The binder covers a patch of short strands and neighboring loops on its target, a PARP-type domain-containing protein. Lysines and arginines share this surface with serines and several hydrophobic side chains.

Target sequence: MAESSDRLYRAECAKSGRASCKKCGESIPRDSLRMAFMVQSPMCQGKVPHWYHFSCLWKVGHSIRQPGIEVDGFSELRWDDQQKVKKAAEAGGSHPPLPCCQLL

The starting design is a helical minibinder of 90 residues: ESYRERLARYFKEVFLREKREFLRLLKKYPDMDEDLKEEWTYALQGMLIQYMIVKNAKGYDVDLEEARARFEEHAAKVEAHRAELLRLNQ

The predicted pose of the binder on its target:
Amino acid sequence: MAESSDRLYRAECAKSGRASCKKCGESIPRDSLRMAFMVQSPMCQGKVPHWYHFSCLWKVGHSIRQPGIEVDGFSELRWDDQQKVKKAAEAGGSHPPLPCCQLL
Amino acid sequence: ESYRERLARYFKEVFLREKREFLRLLKKYPDMDEDLKEEWTYALQGMLIQYMIVKNAKGYDVDLEEARARFEEHAAKVEAHRAELLRLNQ
Repeated sequence: MAESSDRLYRAECAKSGRASCKKCGESIPRDSLRMAFMVQSPMCQGKVPHWYHFSCLWKVGHSIRQPGIEVDGFSELRWDDQQKVKKAAEAGGSHPPLPCCQLL
Repeated sequence: ESYRERLARYFKEVFLREKREFLRLLKKYPDMDEDLKEEWTYALQGMLIQYMIVKNAKGYDVDLEEARARFEEHAAKVEAHRAELLRLNQ
């Protein structure tokens, strides 16, 4: 638990419906799988989560190679949600490659 | 004093007032919903960012009216979060 503050990502089932996705601006439904990018806040000590719908996180260009290490809260997810995160990180954790850029 | 400088001073004054009020309400309502705290903090951070953009814009081509619009959008969200807190604690 003390080490959770060092990770750049967090995953959990949403605790309320009050958080807004930082990609699309719409609320994240309560109890849905959501992901955060953890940022240092000038407003308080420590990092605060910037929440996204699960699918929206991958659309903003984040890359996660080892979710079990890089994602705070990963081990507390249901098995099904753990697999969703792993699969998304393998396939959707990078942007779809541009036609020429992936060969460089 | 230029328009940019007046705008920066206005942003600073409003931001500091809203930050102080948020900190006061955090003490008054120690059980405040975590998502509400986080959304409120995000809106305050948005206001601060627009202040910093305008404050440091000297010599840069910055759209001051866009910065004002974004600042006021974030400030309106702060107002909405305060209203939500008060409604939840009636």

All structures and binding outcomes here are computed predictions, and none comes from an assay. Each variant makes one substitution in the current lead, the best binder so far, which at first is the starting design.

## Glutamine at 42

Can I order Y42Q without worrying about losing binding?

No, binding is predicted to drop. An aromatic ring on the binder's second helix becomes a polar amide. Neither design can be placed reliably on the target, so contacts cannot explain the difference.

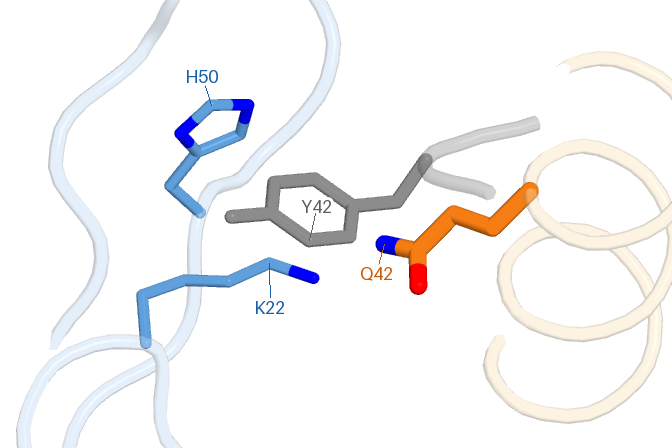
Y42Q is shown with the old side chain in gray, the new one in orange, and target K22 and H50 in blue. Only one of the repeated predictions is pictured each time, with dashes for its possible hydrogen bonds; a bond that most other predictions lack is treated as absent in the text.

## Aspartate at 42

Is Y42D tolerated without loss of affinity?

No, predicted affinity falls. The same position now holds a short, negatively charged side chain, again with no dependable binding geometry. Together with glutamine, this suggests that position 42 needs some nonpolar surface.

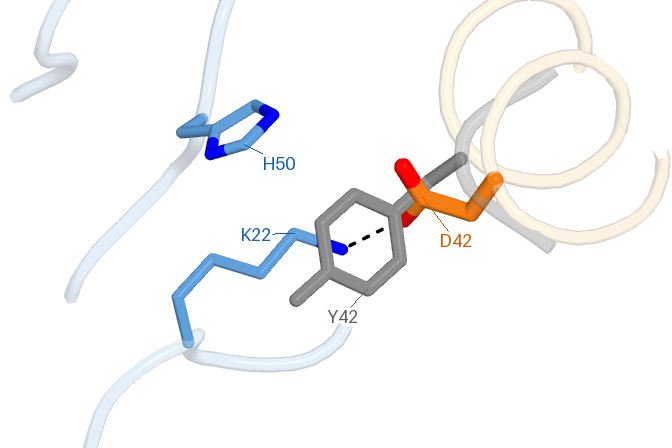
Y42D is shown with target K22 and H50.

## Aspartate at 50

How does Q50D change binding to the target?

It erodes predicted binding. With no trustworthy placement before or after, contacts offer no explanation. Aspartate generally suits a helix less well than glutamine, so it may unsettle the binder's second helix.

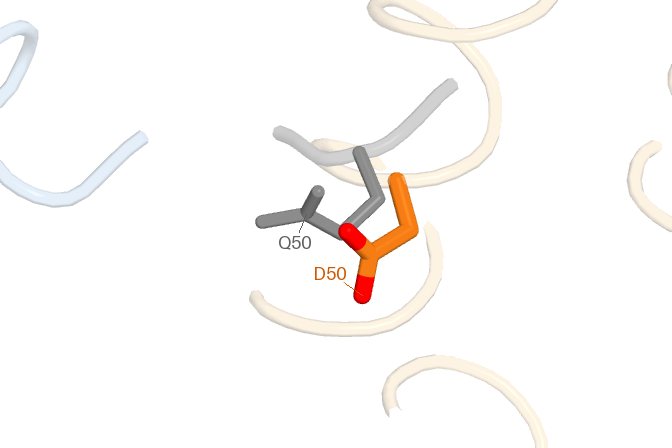
Q50D is shown with no target residue close enough to draw.

## Tyrosine at 35

Does D35Y weaken the interaction with the target?

Yes, the modelled interaction weakens. A small acid on the second helix becomes a large neutral ring. Either charge or size could matter, but neither design has a settled position from which to judge.

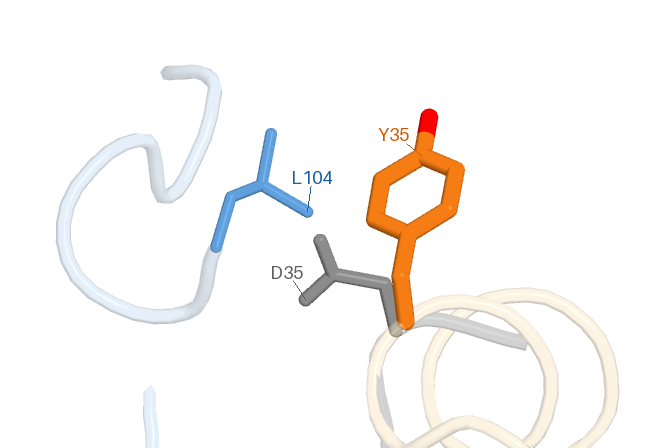
D35Y is shown with target L104.

## Isoleucine at 42

Does the Y42I variant bind more tightly than the current lead?

Yes, it is predicted to bind far more tightly. The binder now takes a well-defined position, with I42 resting against target K22, V48 and H50. A compact hydrophobic side chain probably fits this spot, where tyrosine may be too bulky and glutamine and aspartate too polar. Y42I is carried forward in the current lead.

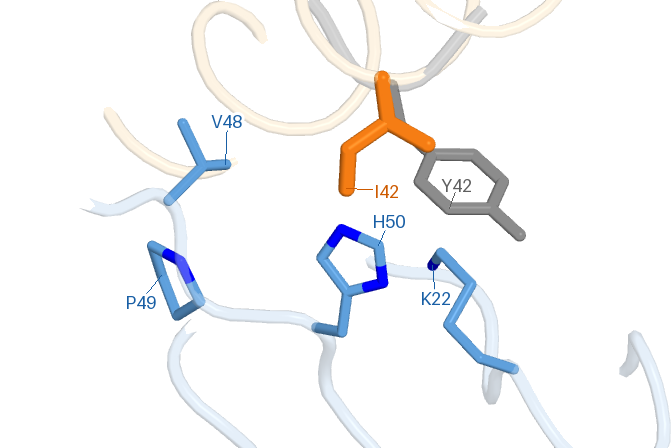
Y42I is shown with target K22, V48, P49 and H50.

## Isoleucine at 35

Can I order D35I and expect to keep binding?

No, binding is expected to drop sharply. In the current lead, D35 forms a hydrogen bond to target S16 and a salt bridge with target R34. Isoleucine's side chain can make neither, which may be why the variant has no reliable placement.

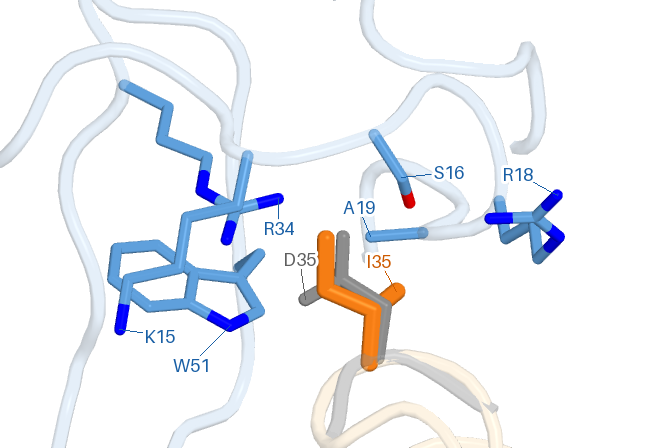
D35I is shown with target residues including S16, R18 and R34.

## Histidine at 45

Is Q45H tolerated without loss of affinity?

No, much of the predicted affinity is lost. Binder Q45, on the second helix, hydrogen-bonds to target S41 and lies against target P42 and M43. With histidine the binding geometry becomes uncertain, perhaps because a rigid ring fits poorly against this stretch.

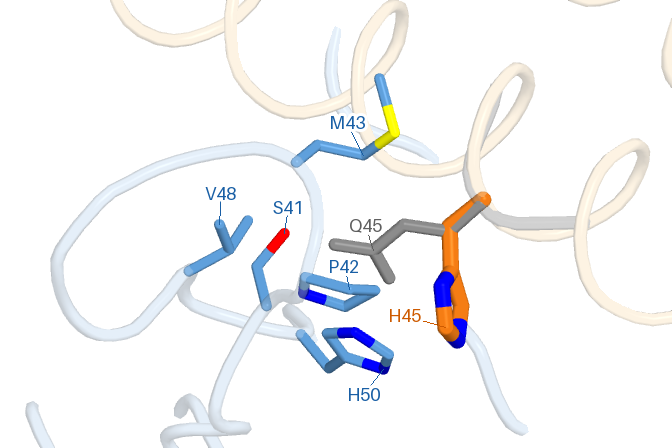
Q45H is shown with target residues including S41, P42 and M43.

## Tyrosine at 33

What does D33Y do to binding?

It severely erodes predicted binding. D33 sits in a binder loop, where it touches target R18 and forms a salt bridge with it. Tyrosine removes the negative charge, a plausible reason why the complex is no longer well defined.

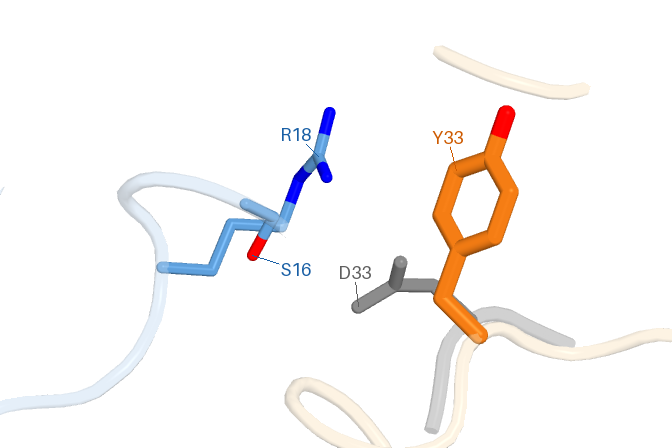
D33Y is shown with target S16 and R18.

## Threonine at 39

Does E39T weaken the interaction?

Yes, the computed interaction is far weaker, with no clear placement. From the second helix, binder E39 lies against target A19, hydrogen-bonds to the backbone of target S20 and forms a salt bridge with target K22. Short, neutral threonine probably lacks both the reach and the charge for this role.

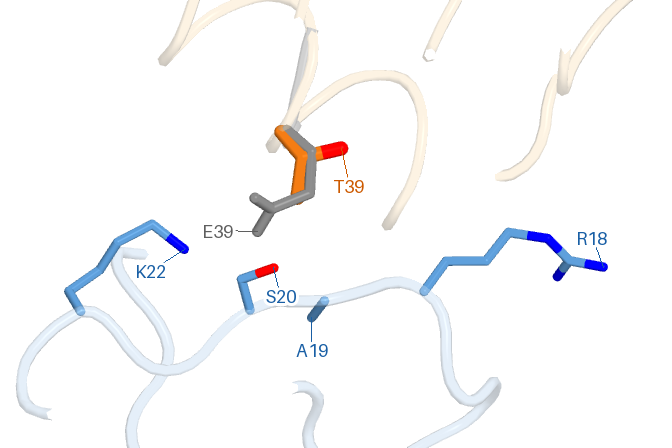
E39T is shown with target R18, A19, S20 and K22.

## Glutamine at 39

Does the E39Q variant bind more tightly than the current lead?

No, it is predicted to bind far less tightly, and its position is uncertain. Glutamine keeps glutamate's length and can still form hydrogen bonds, but it is neutral. This points to the salt bridge with target K22 as an important contribution.

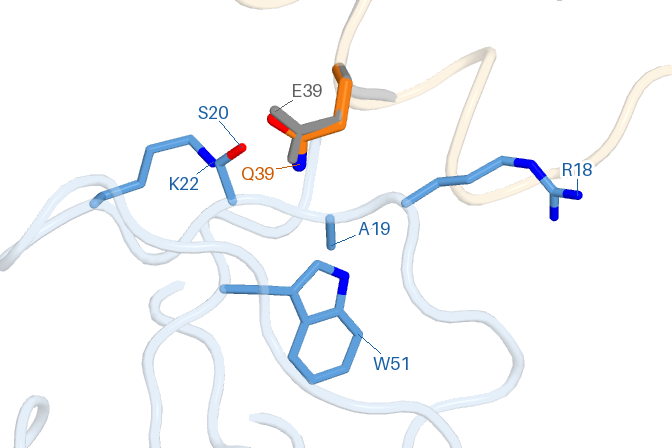
E39Q is shown with target residues including A19, S20 and K22.

## Glutamate at 88

Can I order L88E without putting binding at risk?

No, a steep drop is predicted, and the binder loses its defined placement. L88, on its third helix, rests against target R18. An acid might seem a natural partner for arginine, but arginine also offers a hydrocarbon stem, which leucine may cover better.

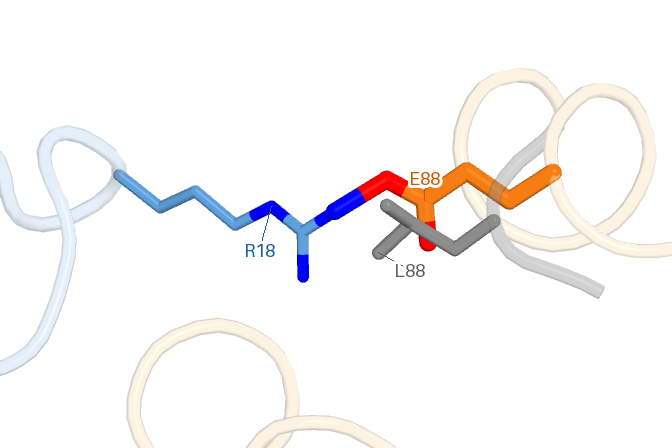
L88E is shown with target R18.

## Proline at 33

Is D33P tolerated without loss of affinity?

No, computed affinity falls a long way, leaving no dependable model of the complex. Proline cannot replace the salt bridge to target R18, and its constrained backbone may also reshape the binder's loop.

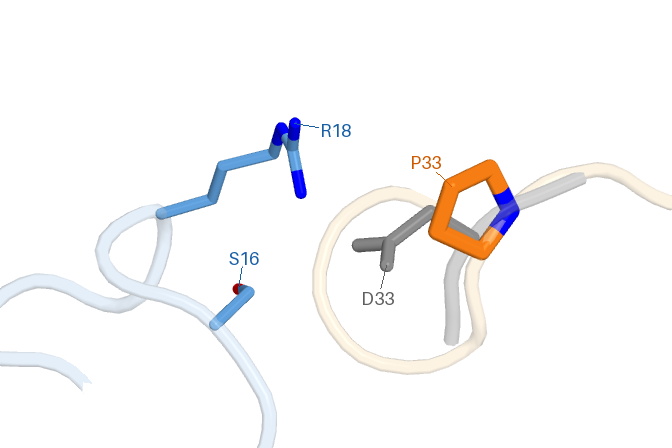
D33P is shown with target S16 and R18.

## Tryptophan at 39

How does E39W change binding?

It greatly reduces predicted binding, and no clear arrangement emerges. Tryptophan offers more surface than glutamate but has no charge to pair with target K22. Its bulk may also crowd the target loop around A19 and S20.

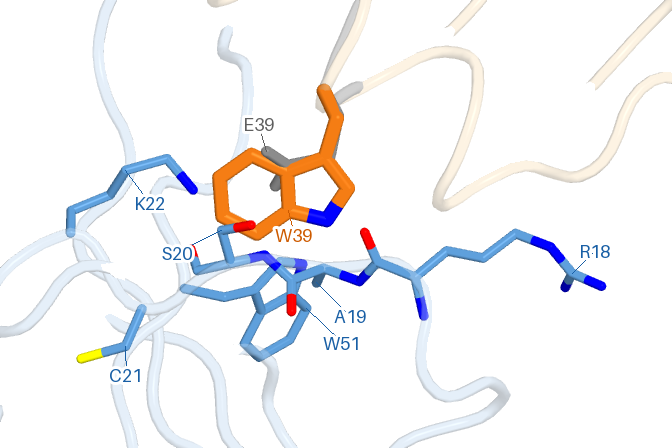
E39W is shown with target residues including A19, S20, K22 and W51.

## Aspartate at 39

Does E39D weaken the interaction?

Yes, the modelled interaction weakens greatly and its geometry becomes unreliable. Aspartate keeps the charge but is one carbon shorter. Read alongside E39Q, this suggests that engaging target S20 and K22 takes both glutamate's charge and its length.

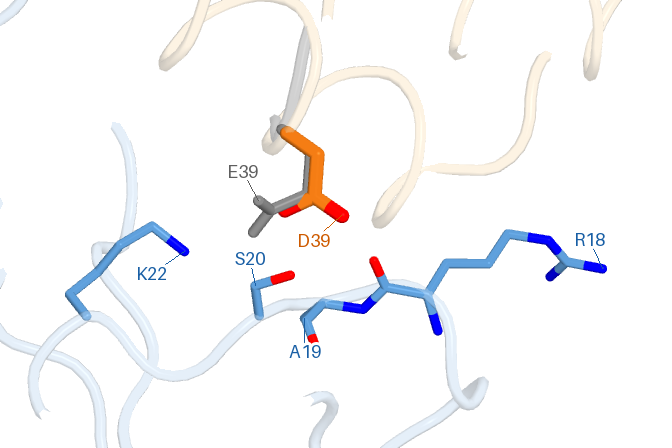
E39D is shown with target R18, A19, S20 and K22.

## Tyrosine at 41

Does the T41Y variant bind more tightly than the current lead?

No, predicted binding is far weaker. Binder T41, on the second helix, sits against target M43. The variant cannot be placed with confidence, possibly because the large ring takes up room that the methionine needs.

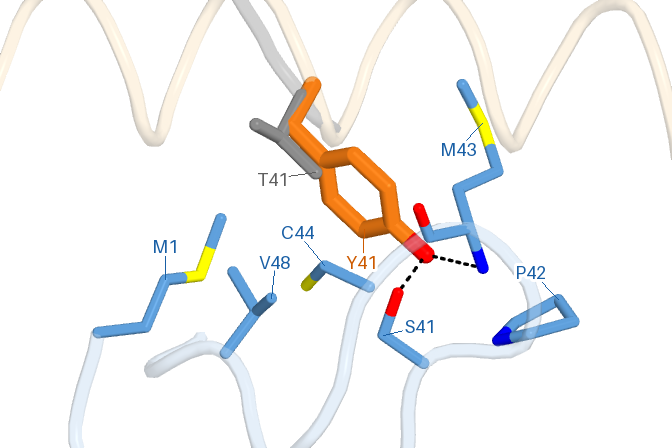
T41Y is shown with target residues including P42, M43 and C44.

## Aspartate at 45

Can I order Q45D without worrying about losing binding?

Yes, binding is predicted to improve greatly. Binder D45 keeps glutamine's hydrogen bond to target S41 and its contact with target P42, and now also nestles against that serine. It trades packing against target M43 for a hydrogen bond to that residue's backbone, while F22 on the binder's first helix gains contact with the methionine.

A short carboxylate is a good acceptor for a backbone NH, and it may seat this target loop better than the longer glutamine or bulkier histidine. Q45D joins Y42I in the current lead.

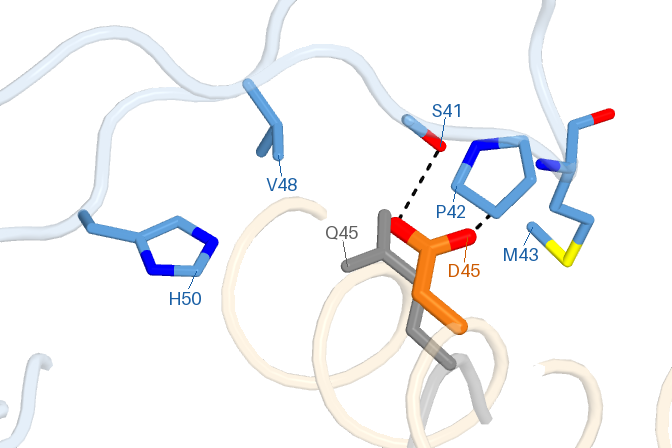
Q45D is shown with target residues including S41, P42 and M43.

## Tyrosine at 48

Is L48Y tolerated without loss of affinity?

Yes, predicted affinity is about the same. At this second-helix position, tyrosine lies against target P42 as leucine does, so either seems to supply enough nonpolar surface. Binder D45 also gains packing against target M43, without evident benefit. The current lead keeps L48.

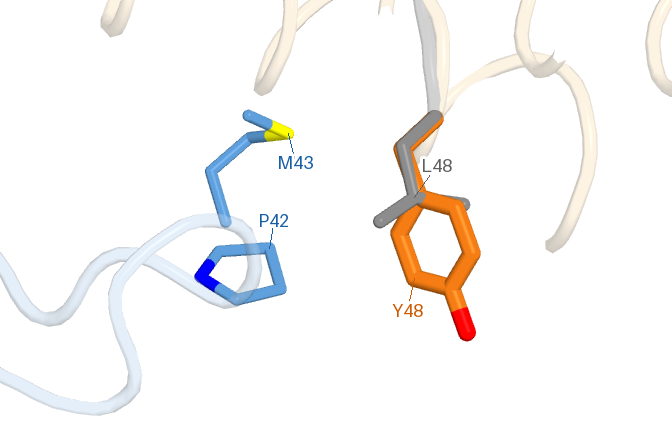
L48Y is shown with target P42 and M43.

## Alanine at 88

What does L88A do to binding?

It sharply erodes predicted binding and leaves the binder's position unresolved. Alanine is probably too short to reach target R18. Since glutamate also fares badly here, the position appears to need leucine's hydrophobic bulk.

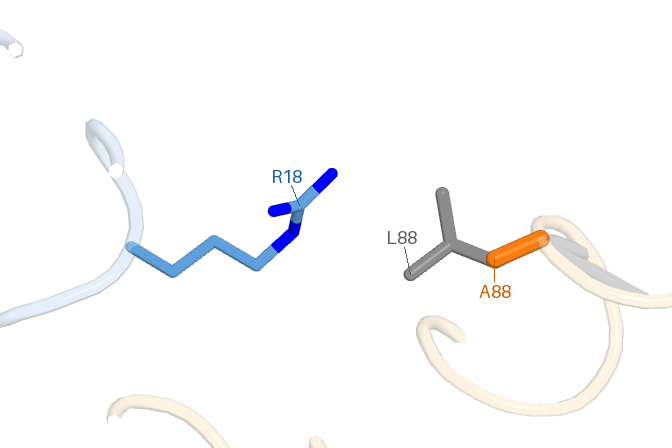
L88A is shown with target R18.

## Tryptophan at 33

Does D33W weaken the interaction?

Yes, the computed interaction is much weaker, with no reliable geometry. The current lead's D33 forms a salt bridge with target R18. Tryptophan, tyrosine and proline differ in shape but all remove the charge, making that loss the simplest explanation.

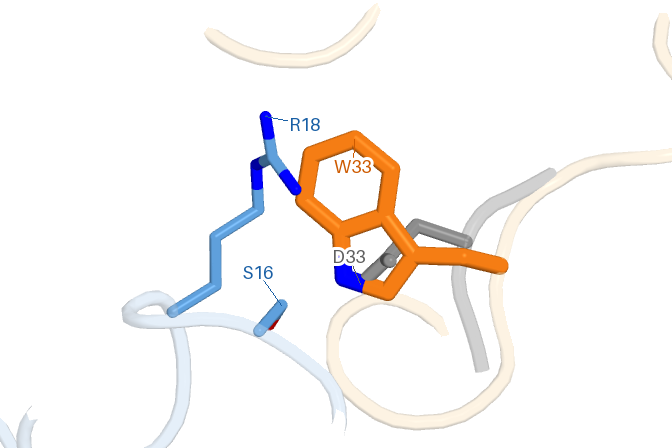
D33W is shown with target S16 and R18.

## What does this target want from a binder?

The best design overall carries Y42I and Q45D, and is predicted to bind far better than the start, through a confidently modelled interface.

Its sequence is: ESYRERLARYFKEVFLREKREFLRLLKKYPDMDEDLKEEWTIALDGMLIQYMIVKNAKGYDVDLEEARARFEEHAAKVEAHRAELLRLNQ

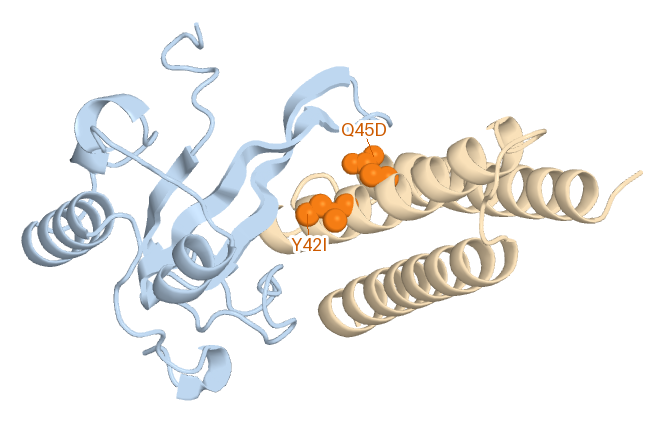
The final complex is shown with the target in pale blue, the binder in pale orange, and the Y42I and Q45D side chains as orange spheres.

The predictions favor an interface built around the binder's second helix. Position 42 does best with compact, hydrophobic isoleucine against target K22, V48 and H50. Position 45 does best with a short acid that hydrogen-bonds to target S41 and the backbone of target M43.

They also favor acids facing the target's basic residues: binder D33 with target R18, binder D35 with target R34, and binder E39, at its full length, with target K22. Binder L88 adds hydrophobic cover for target R18. Binder E84 pairs with that arginine too, although no variant tests it.

Target M43 is surrounded by binder F15, K19, F22, T41 and L44. Of these, only position 41 is varied, and it favors small threonine over tyrosine. Binder position 48 accepts either leucine or tyrosine against target P42.

The predictions argue against removing the binder's negative charge at 33, 35 or 39, shortening the acid at 39, putting aromatic rings at 41, 42 or 45, making 42 polar, or replacing L88 with a small or acidic residue.